# Designing a minibinder for a CBS domain-containing protein

The target is a CBS domain-containing protein from Rhodospirillales.

Target sequence: MYVKDILKAKGSNVIAVDLLMTAQSVAKIFSNEKIGFAIVRDKSGKIVGTVTERDIVHNIAAKDAGSMSTPVKDFMTKKIVTCAPDDSLPRVMSLMTVRRTRHVLVMNGDEVAGVVSIGDAVKVRLEESMLDEASLRDYVSGMGYN

Starting binder sequence: SSEELKKKIDLLREIKKFLIDNAENLSADEMLKKIDEMAEEGGSLSKEEVEVFKSIAREVAEF

Computed backbone of the complex, before any changes:
């Protein structure tokens, strides 16, 4: 399984937020779009970081009043972990382990191609296992019951 | 036996959905504990089948 195959199945869209956007605004975007990851761009369009639901939770836990009004630049992850569309899933999972990250941004040259999450990796691993509904139904139908 | 197969499929579906939905937000220890609880309450999975789910959860813990 390659990164490009995962993007074909899940989609290649990556939401971007502005570095001055508040934690509240980002949380609303995550809820409305049903996502947990965004890239952060400055006013010139340069990618300056990433933000996740986990980053927002840590911001709330670390702050008193006003945590929801904190600009994303103050709690975002600045160390951006990337991969290429031709990378294998095992390589991306190795990156997640080494870099201690649950999302890897997919870059095709200078262009953002998508994001691979730990949830995407779990989905592939489950599909590779024999623990799926279709395989069990086929087994029972093909082998007979005795 | 048809009822037993349906219970097994339902439990497989439930644990798969739990792993997919929660891998980004739970620790491996939390996932392993919940898998054990779900399998014990359901009772329809073999130890080997439960171990497949736990092995995948442990791969997640390496991240």
């Amino acid at each position: 399984m390659y990164v490009k195959d995962i993007l074909k199945a899940k989609g290649s869209n990556v939401i971007a937020v502005d570095l001055l956007m508040t934690a509240q605004s980002v949380a609303k975007i995550f809820s409305n779009e049903k996502i947990g990851f965004a890239i952060v761009r400055d006013k010139s369009g340069k990618i300056v970081g990433t933000v996740t639901e986990r980053d927002i939770v840590h911001n709330i836990a670390a702050k008193d009043a006003g945590s929801m009004s904190t600009p994303v630049k103050d709690f975002m992850t600045k160390k951006i972990v990337t991969c290429a569309p031709d990378d294998s899933l095992p390589r991306v999972m190795s990156l997640m382990t080494v870099r201690r990250t649950r999302h890897v941004l997919v870059m095709n040259g200078d262009e953002v191609a998508g994001v691979v999450s730990i949830g995407d990796a779990v989905k592939v691993r489950l599909e590779e296992s024999m623990l799926d509904e279709a395989s069990l139904r086929d087994y029972v139908s093909g082998m007979g019951y005795n | 036996s048809s009822e037993e197969l349906k219970k097994k499929i339902d439990l497989l579906r439930e644990i798969k959905k739990f792993l997919i939905d929660n891998a980004e937000n739970l620790s491996a220890d939390e996932m392993l504990k919940k898998i054990d609880e779900m399998a014990e309450e359901g009772g329809s999975l073999s130890k080997e089948e439960v171990e497949v789910f736990k092995s995948i959860a442990r791969e997640v813990a390496e991240f």

All structures and binding effects described here are computed rather than measured, and only experiments could confirm them.

## Trial 1: V52R

Q: Tell me if V52R compromises predicted binding.

A: No, it is intact. V52, in the binder's third helix, rests against target L131, and arginine does the same, presumably through its hydrocarbon stem. The new charge finds no partner, and the starting design remains the running best.

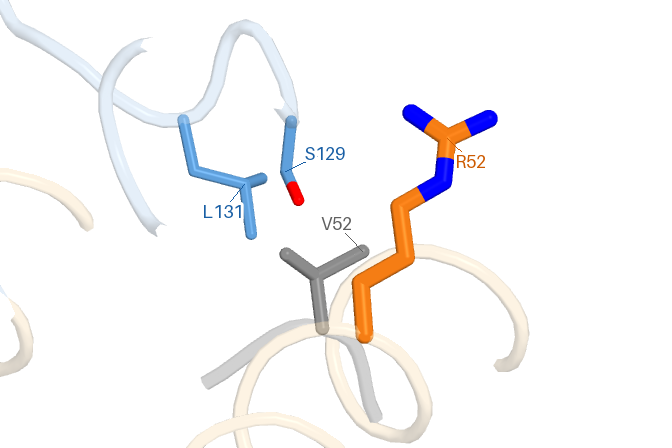
V52R near target S129 and L131, with the old side chain in gray, the new one in orange and target residues in blue. In every panel, a dashed line is a polar contact in that particular model; only those that persist from model to model count as bonds in the text.

## Trial 2: S46T

Q: Is the S46T variant predicted to bind the target more weakly than the running best, or more strongly?

A: Probably neither; the predictions are roughly equal. This binder loop position makes no lasting target contact as serine or threonine, so the extra methyl group has little to offer. Serine stays.

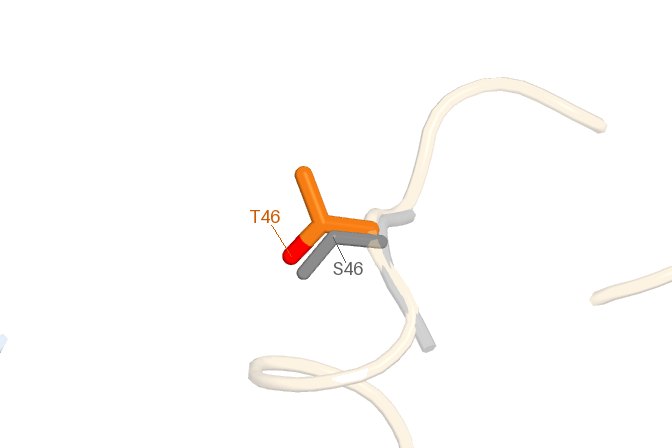
S46T, with no target residue near enough to be drawn.

## Trial 3: E59Y and E62Q

Q: True or false: compared with the running best, E59Y with E62Q changes predicted binding very little.

A: True. E59, in the binder's third helix, lies against target M93 and forms a salt bridge with target R125. Tyrosine gives up the bridge, but touches target M93 and I118 and hydrogen-bonds to the M93 backbone. In the binder's tail, Q62 trades the glutamate's contact with target T97 for a backbone hydrogen bond to target R100. Gains and losses may cancel, and neither replacement is kept.

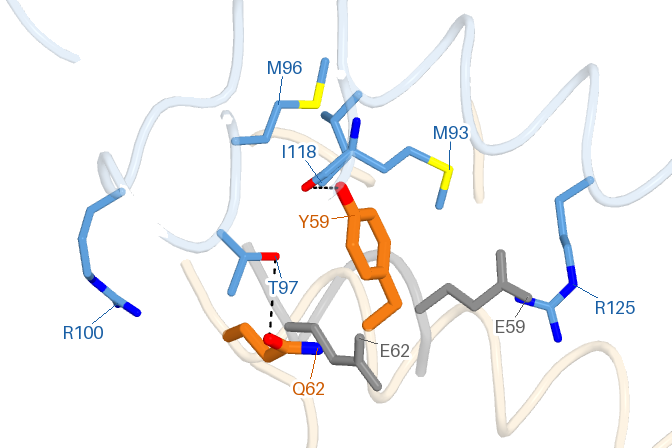
E59Y and E62Q with target M93, M96, T97, R100, I118 and R125.

## Trial 4: S1L and L19A

Q: Does S1L together with L19A compromise predicted binding?

A: Yes, and the model no longer places the binder reliably. Binder S1 has no steady hold on the target, whereas L19, in the first helix, leans on target L126. Shrinking that leucine is the likelier cause, though the pair cannot prove it. Both are discarded.

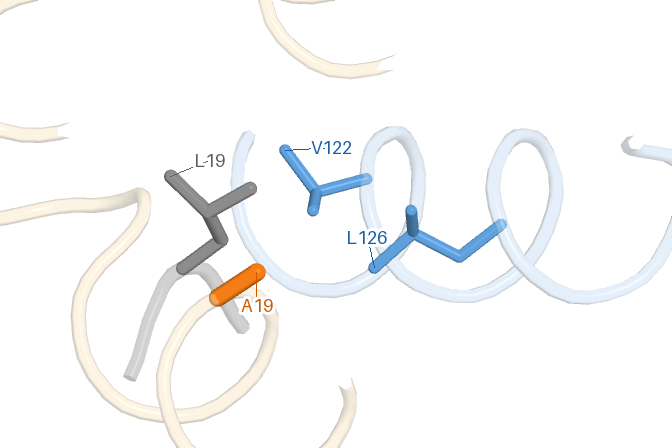
L19A beside target V122 and L126.

## Trial 5: V52T

Q: Would V52T be expected to bind more weakly than the running best, or more strongly?

A: Most likely about the same. Threonine is shaped much like valine and preserves the contact with target L131 despite its polar hydroxyl. Elsewhere, binder K16 gains a salt bridge with target D132, without evident benefit. Valine stays.

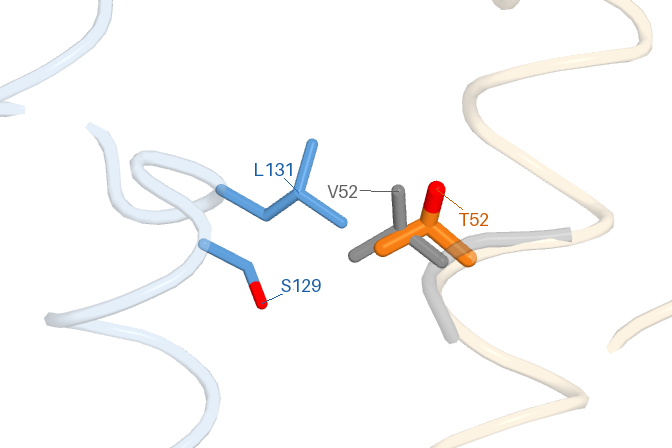
V52T beside target S129 and L131.

## Trial 6: L12F and K16P

Q: True or false: L12F with K16P leaves predicted binding close to that of the running best.

A: True. In the binder's first helix, L12 only grazes target L131 and L136. The larger phenylalanine settles against both and against target D132, while its backbone hydrogen-bonds to that of target E133. P16 retains the lysine's contact with target L126. Proline usually strains a helix, so a cost there might mask a gain from F12, but their effects cannot be separated. Neither is kept.

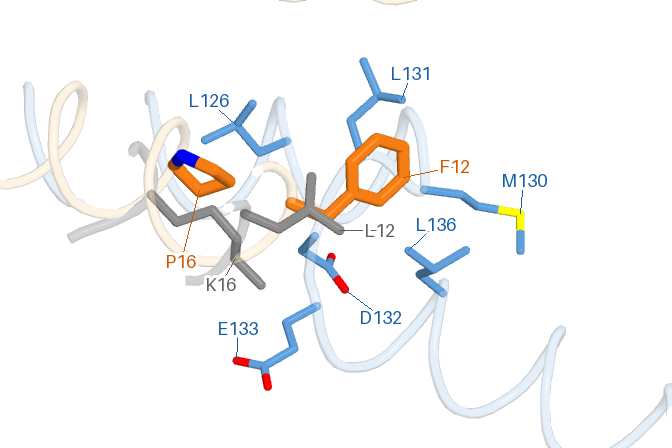
L12F and K16P with target L126, M130, L131, D132, E133 and L136.

## Trial 7: E59V

Q: Tell me if E59V compromises predicted binding.

A: Yes, it does, and the binding position becomes uncertain. Valine is short and uncharged, so it cannot reproduce the glutamate's salt bridge with target R125 and may reach target M93 less well. Either loss could explain the decline. E59 stays.

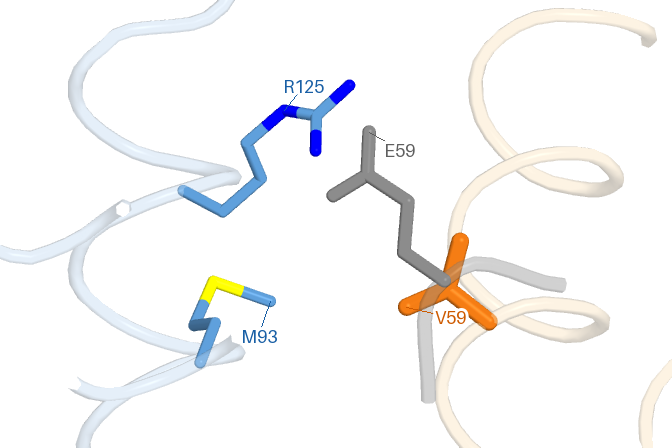
E59V near target M93 and R125.

## Trial 8: R13Q and E59R

Q: Is R13Q with E59R predicted to bind more weakly than the running best, or more strongly?

A: More weakly, most likely, with no dependable model of the complex. R13, in the binder's first helix, pairs with target E133, and glutamine removes its charge. E59R puts a positive charge where the binder faces target R125. Repulsion there is plausible, but either replacement could contribute, and both are dropped.

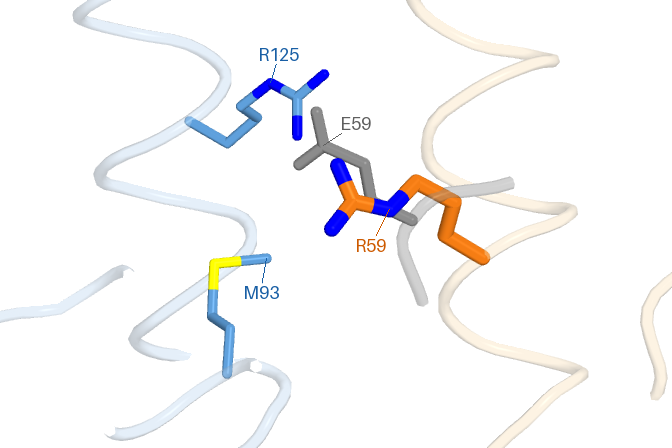
E59R near target M93 and R125.

## Trial 9: R13G

Q: True or false: compared with the running best, R13G changes predicted binding very little.

A: True. Glycine loses the salt bridge and merely brushes target E133. However, binder R13 also sits near the positive target R137, so removing it may relieve repulsion as well as attraction. This tolerance points toward E59R as the problem in trial 8. R13 is retained.

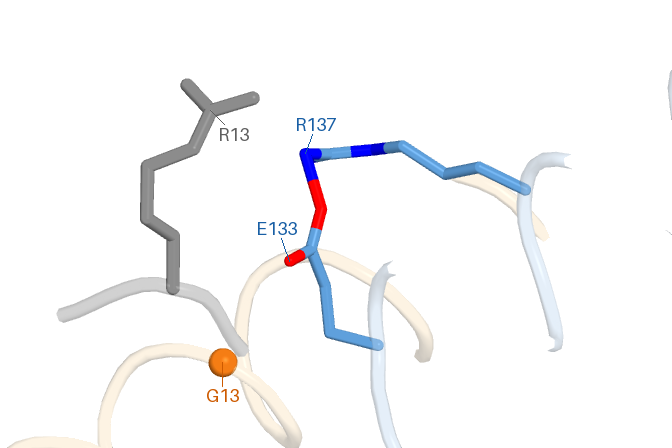
R13G near target E133 and R137.

## Trial 10: A23V and E59V

Q: Does A23V together with E59V compromise predicted binding?

A: Yes, and the binder's placement is unresolved. A23, in the binder's first helix, sits against target I118, where valine might either fill space or crowd it. E59V removes the bridge to target R125 and is already unfavorable alone, so we learn only that A23V does not rescue it. Neither is kept.

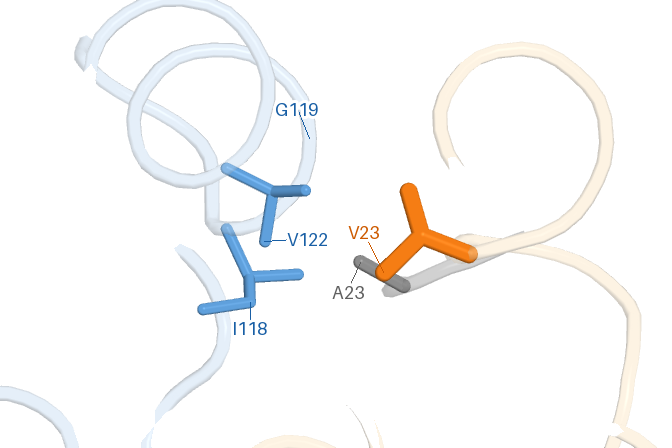
A23V beside target I118, G119 and V122.

## Trial 11: V52L

Q: Would V52L be expected to bind more weakly than the running best, or more strongly?

A: Probably neither. Leucine keeps the contact with target L131 and extends to target S129, with no clear predicted gain. Arginine, threonine and leucine all match valine here, which suggests a forgiving edge of the interface. The running best is unchanged.

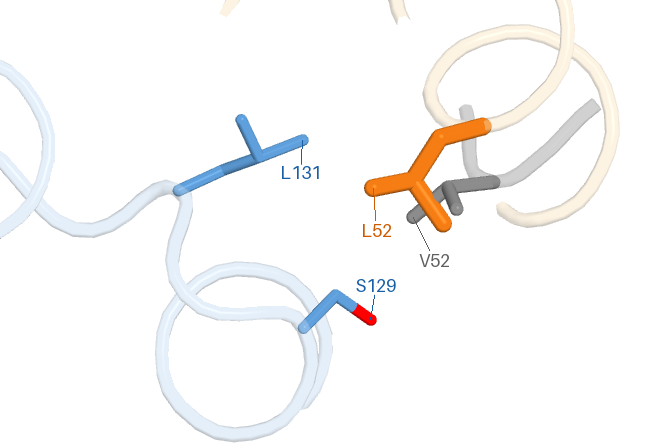
V52L beside target S129 and L131.

## Trial 12: K16L

Q: True or false: compared with the running best, K16L changes predicted binding very little.

A: False; it deteriorates, and no trustworthy arrangement emerges. Binder K16 lies against target L126, seemingly a good neighbor for leucine. Acidic target residues are also close and may suit lysine, yet uncharged proline is tolerated alongside L12F. The contacts leave this result unexplained, and lysine stays.

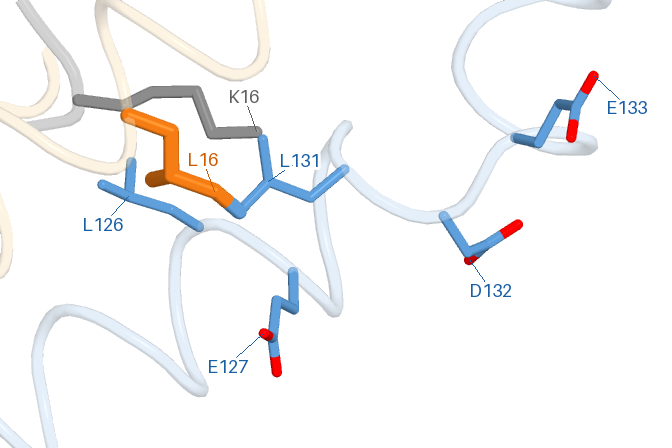
K16L with target L126, E127, L131, D132 and E133.

## Trial 13: E59Y

Q: Tell me if E59Y on its own compromises predicted binding.

A: Yes, and the model cannot settle on a bound position. Like valine and arginine, tyrosine cannot form a salt bridge with target R125. Since the same replacement breaks even in trial 3, E62Q appears to compensate there, perhaps through its backbone hydrogen bond to target R100. E59 stays.

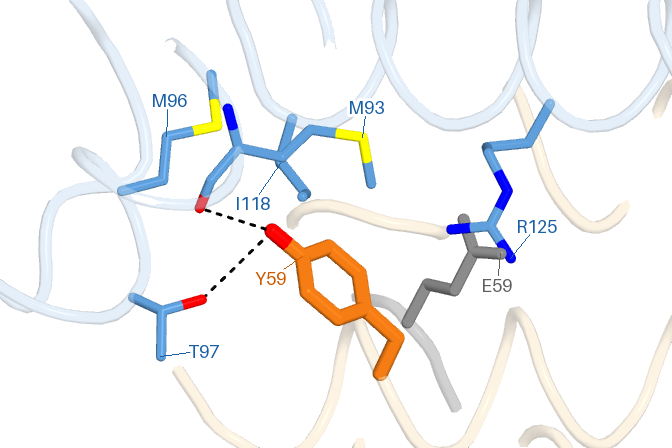
E59Y with target M93, M96, T97, I118 and R125.

## Trial 14: N25R

Q: Is N25R predicted to bind more weakly than the running best, or more strongly?

A: More strongly, most likely. At the end of the binder's first helix, N25 only skims target E53, R54 and R102. Arginine is longer and positive, and it forms a salt bridge with target E53, the probable source of the predicted gain. This variant becomes the running best.

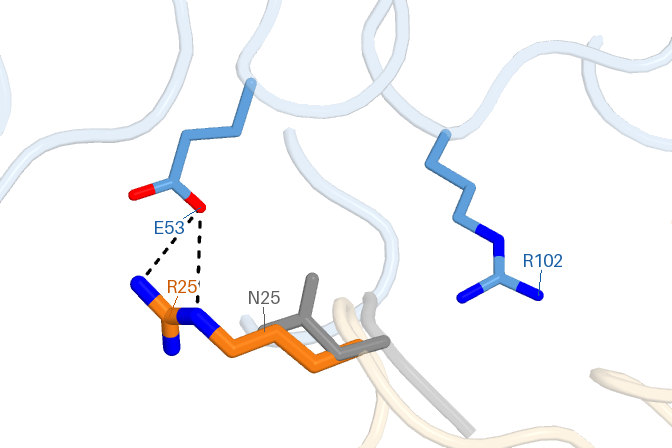
N25R near target E53 and R102.

## Trial 15: I20T

Q: True or false: compared with the running best, I20T changes predicted binding very little.

A: False; it deteriorates. I20, in the binder's first helix, nestles against target K123 and L126. The smaller, more polar threonine makes only glancing contact with these and with target G119 and V122. The site appears to need isoleucine's nonpolar bulk, and I20 stays.

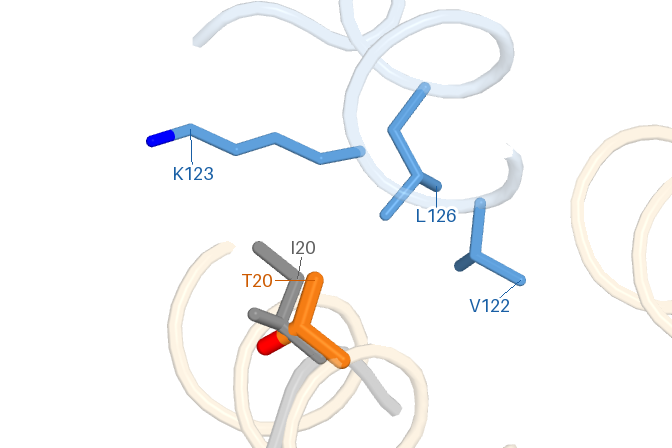
I20T beside target V122, K123 and L126.

## Trial 16: L5M and I56V

Q: Does L5M together with I56V compromise predicted binding?

A: It doesn't; it strengthens it. Near the start of the binder's first helix, methionine touches target V140, as leucine does. In the third helix, V56 keeps the isoleucine's contacts with target V122, R125 and L126. Elsewhere, binder E24 gains contact with target H103, while binder I20 loses target L126. A subtle change in fit is possible, but the contacts neither explain the gain nor assign it to one replacement. Both join N25R in the running best.

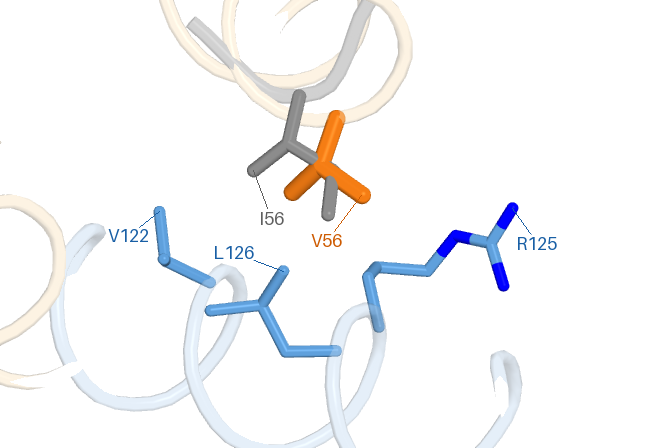
I56V beside target V122, R125 and L126.

## Trial 17: E62N

Q: Would E62N be expected to bind more weakly than the running best, or more strongly?

A: Roughly equally, by prediction. In the running best, this binder tail residue has only faint contact with target T97, and the same holds for asparagine. Its charge seems to matter little, and E62 stays.

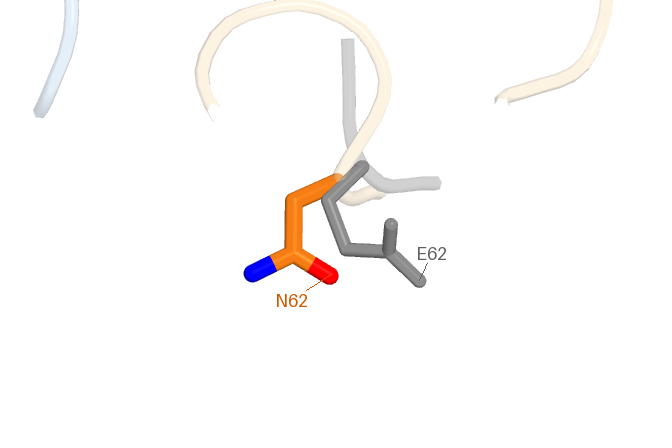
E62N, with no target residue within drawing range.

## Trial 18: I20Y

Q: True or false: compared with the running best, I20Y changes predicted binding very little.

A: False; it deteriorates sharply, leaving no credible bound structure. Binder I20 sits against target K123, close to the helix surface around target G119 and V122, where a large ring probably cannot fit. Together with I20T, this suggests a site demanding in both size and nonpolar character. Isoleucine stays.

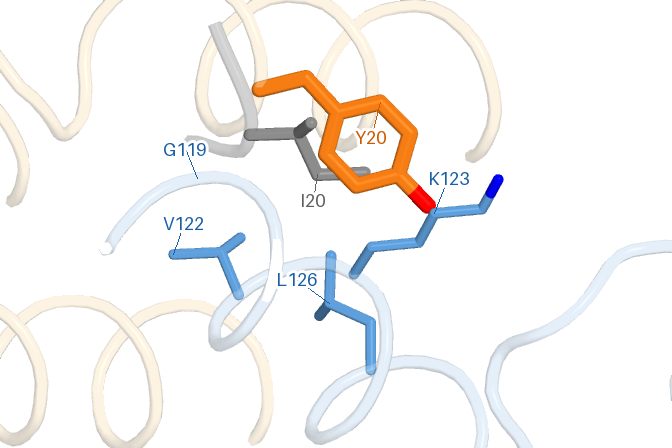
I20Y with target G119, V122, K123 and L126.

## Trial 19: A61M

Q: Tell me if A61M compromises predicted binding.

A: It doesn't; it strengthens it greatly. A61, at the end of the binder's third helix, scarcely reaches target I118, while the long, flexible methionine makes firm contact. Binder L19, I20 and V60 also gain contacts with target V122, L126 and R125, respectively, although binder K16 loses target L126. Filling the space beside I118 may seat both helices better. A61M is carried forward.

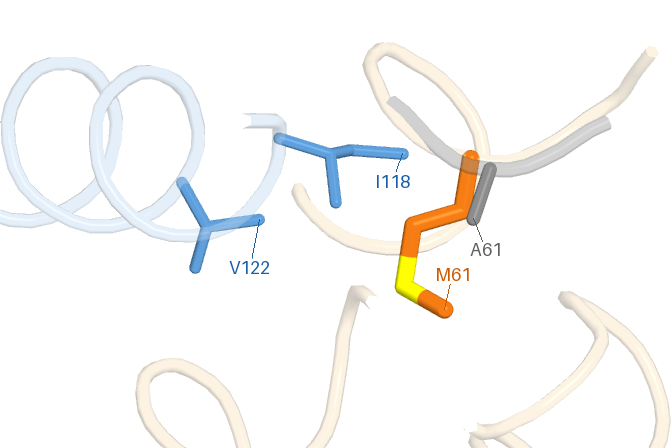
A61M beside target I118 and V122.

## What the target wants from a binder

The best design overall carries L5M, N25R, I56V and A61M. It is predicted to bind far better than the starting design, and its interface is modelled with confidence.

Final binder sequence: SSEEMKKKIDLLREIKKFLIDNAERLSADEMLKKIDEMAEEGGSLSKEEVEVFKSVAREVMEF

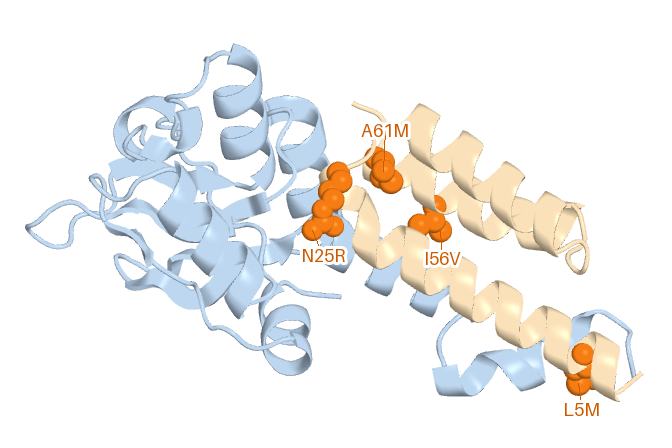
The final complex, with the target in pale blue, the binder in pale orange and side chains that differ from the start as orange spheres.

The predictions favor nonpolar coverage of target I118, V122 and L126, supplied by binder L19, I20, A23, F53, V56, V60, M61 and F63. Position 61 benefits from a long hydrophobic side chain, while position 20 prefers a medium aliphatic one. Binder M5, I9 and L12 extend this coverage toward target L136 and V140, with M5 and V56 supported only as a pair.

Around that core, the predictions favor a positive side chain at binder position 25 for target E53 and a negative one at 59 for target R125. The bridge from binder R13 appears dispensable, and binder positions 46, 52 and 62 tolerate the replacements tried.

The predictions argue against threonine or tyrosine at binder position 20, leucine at 16, and giving up E59 without compensation. They also suggest caution about shrinking L19, although that replacement is never tested alone.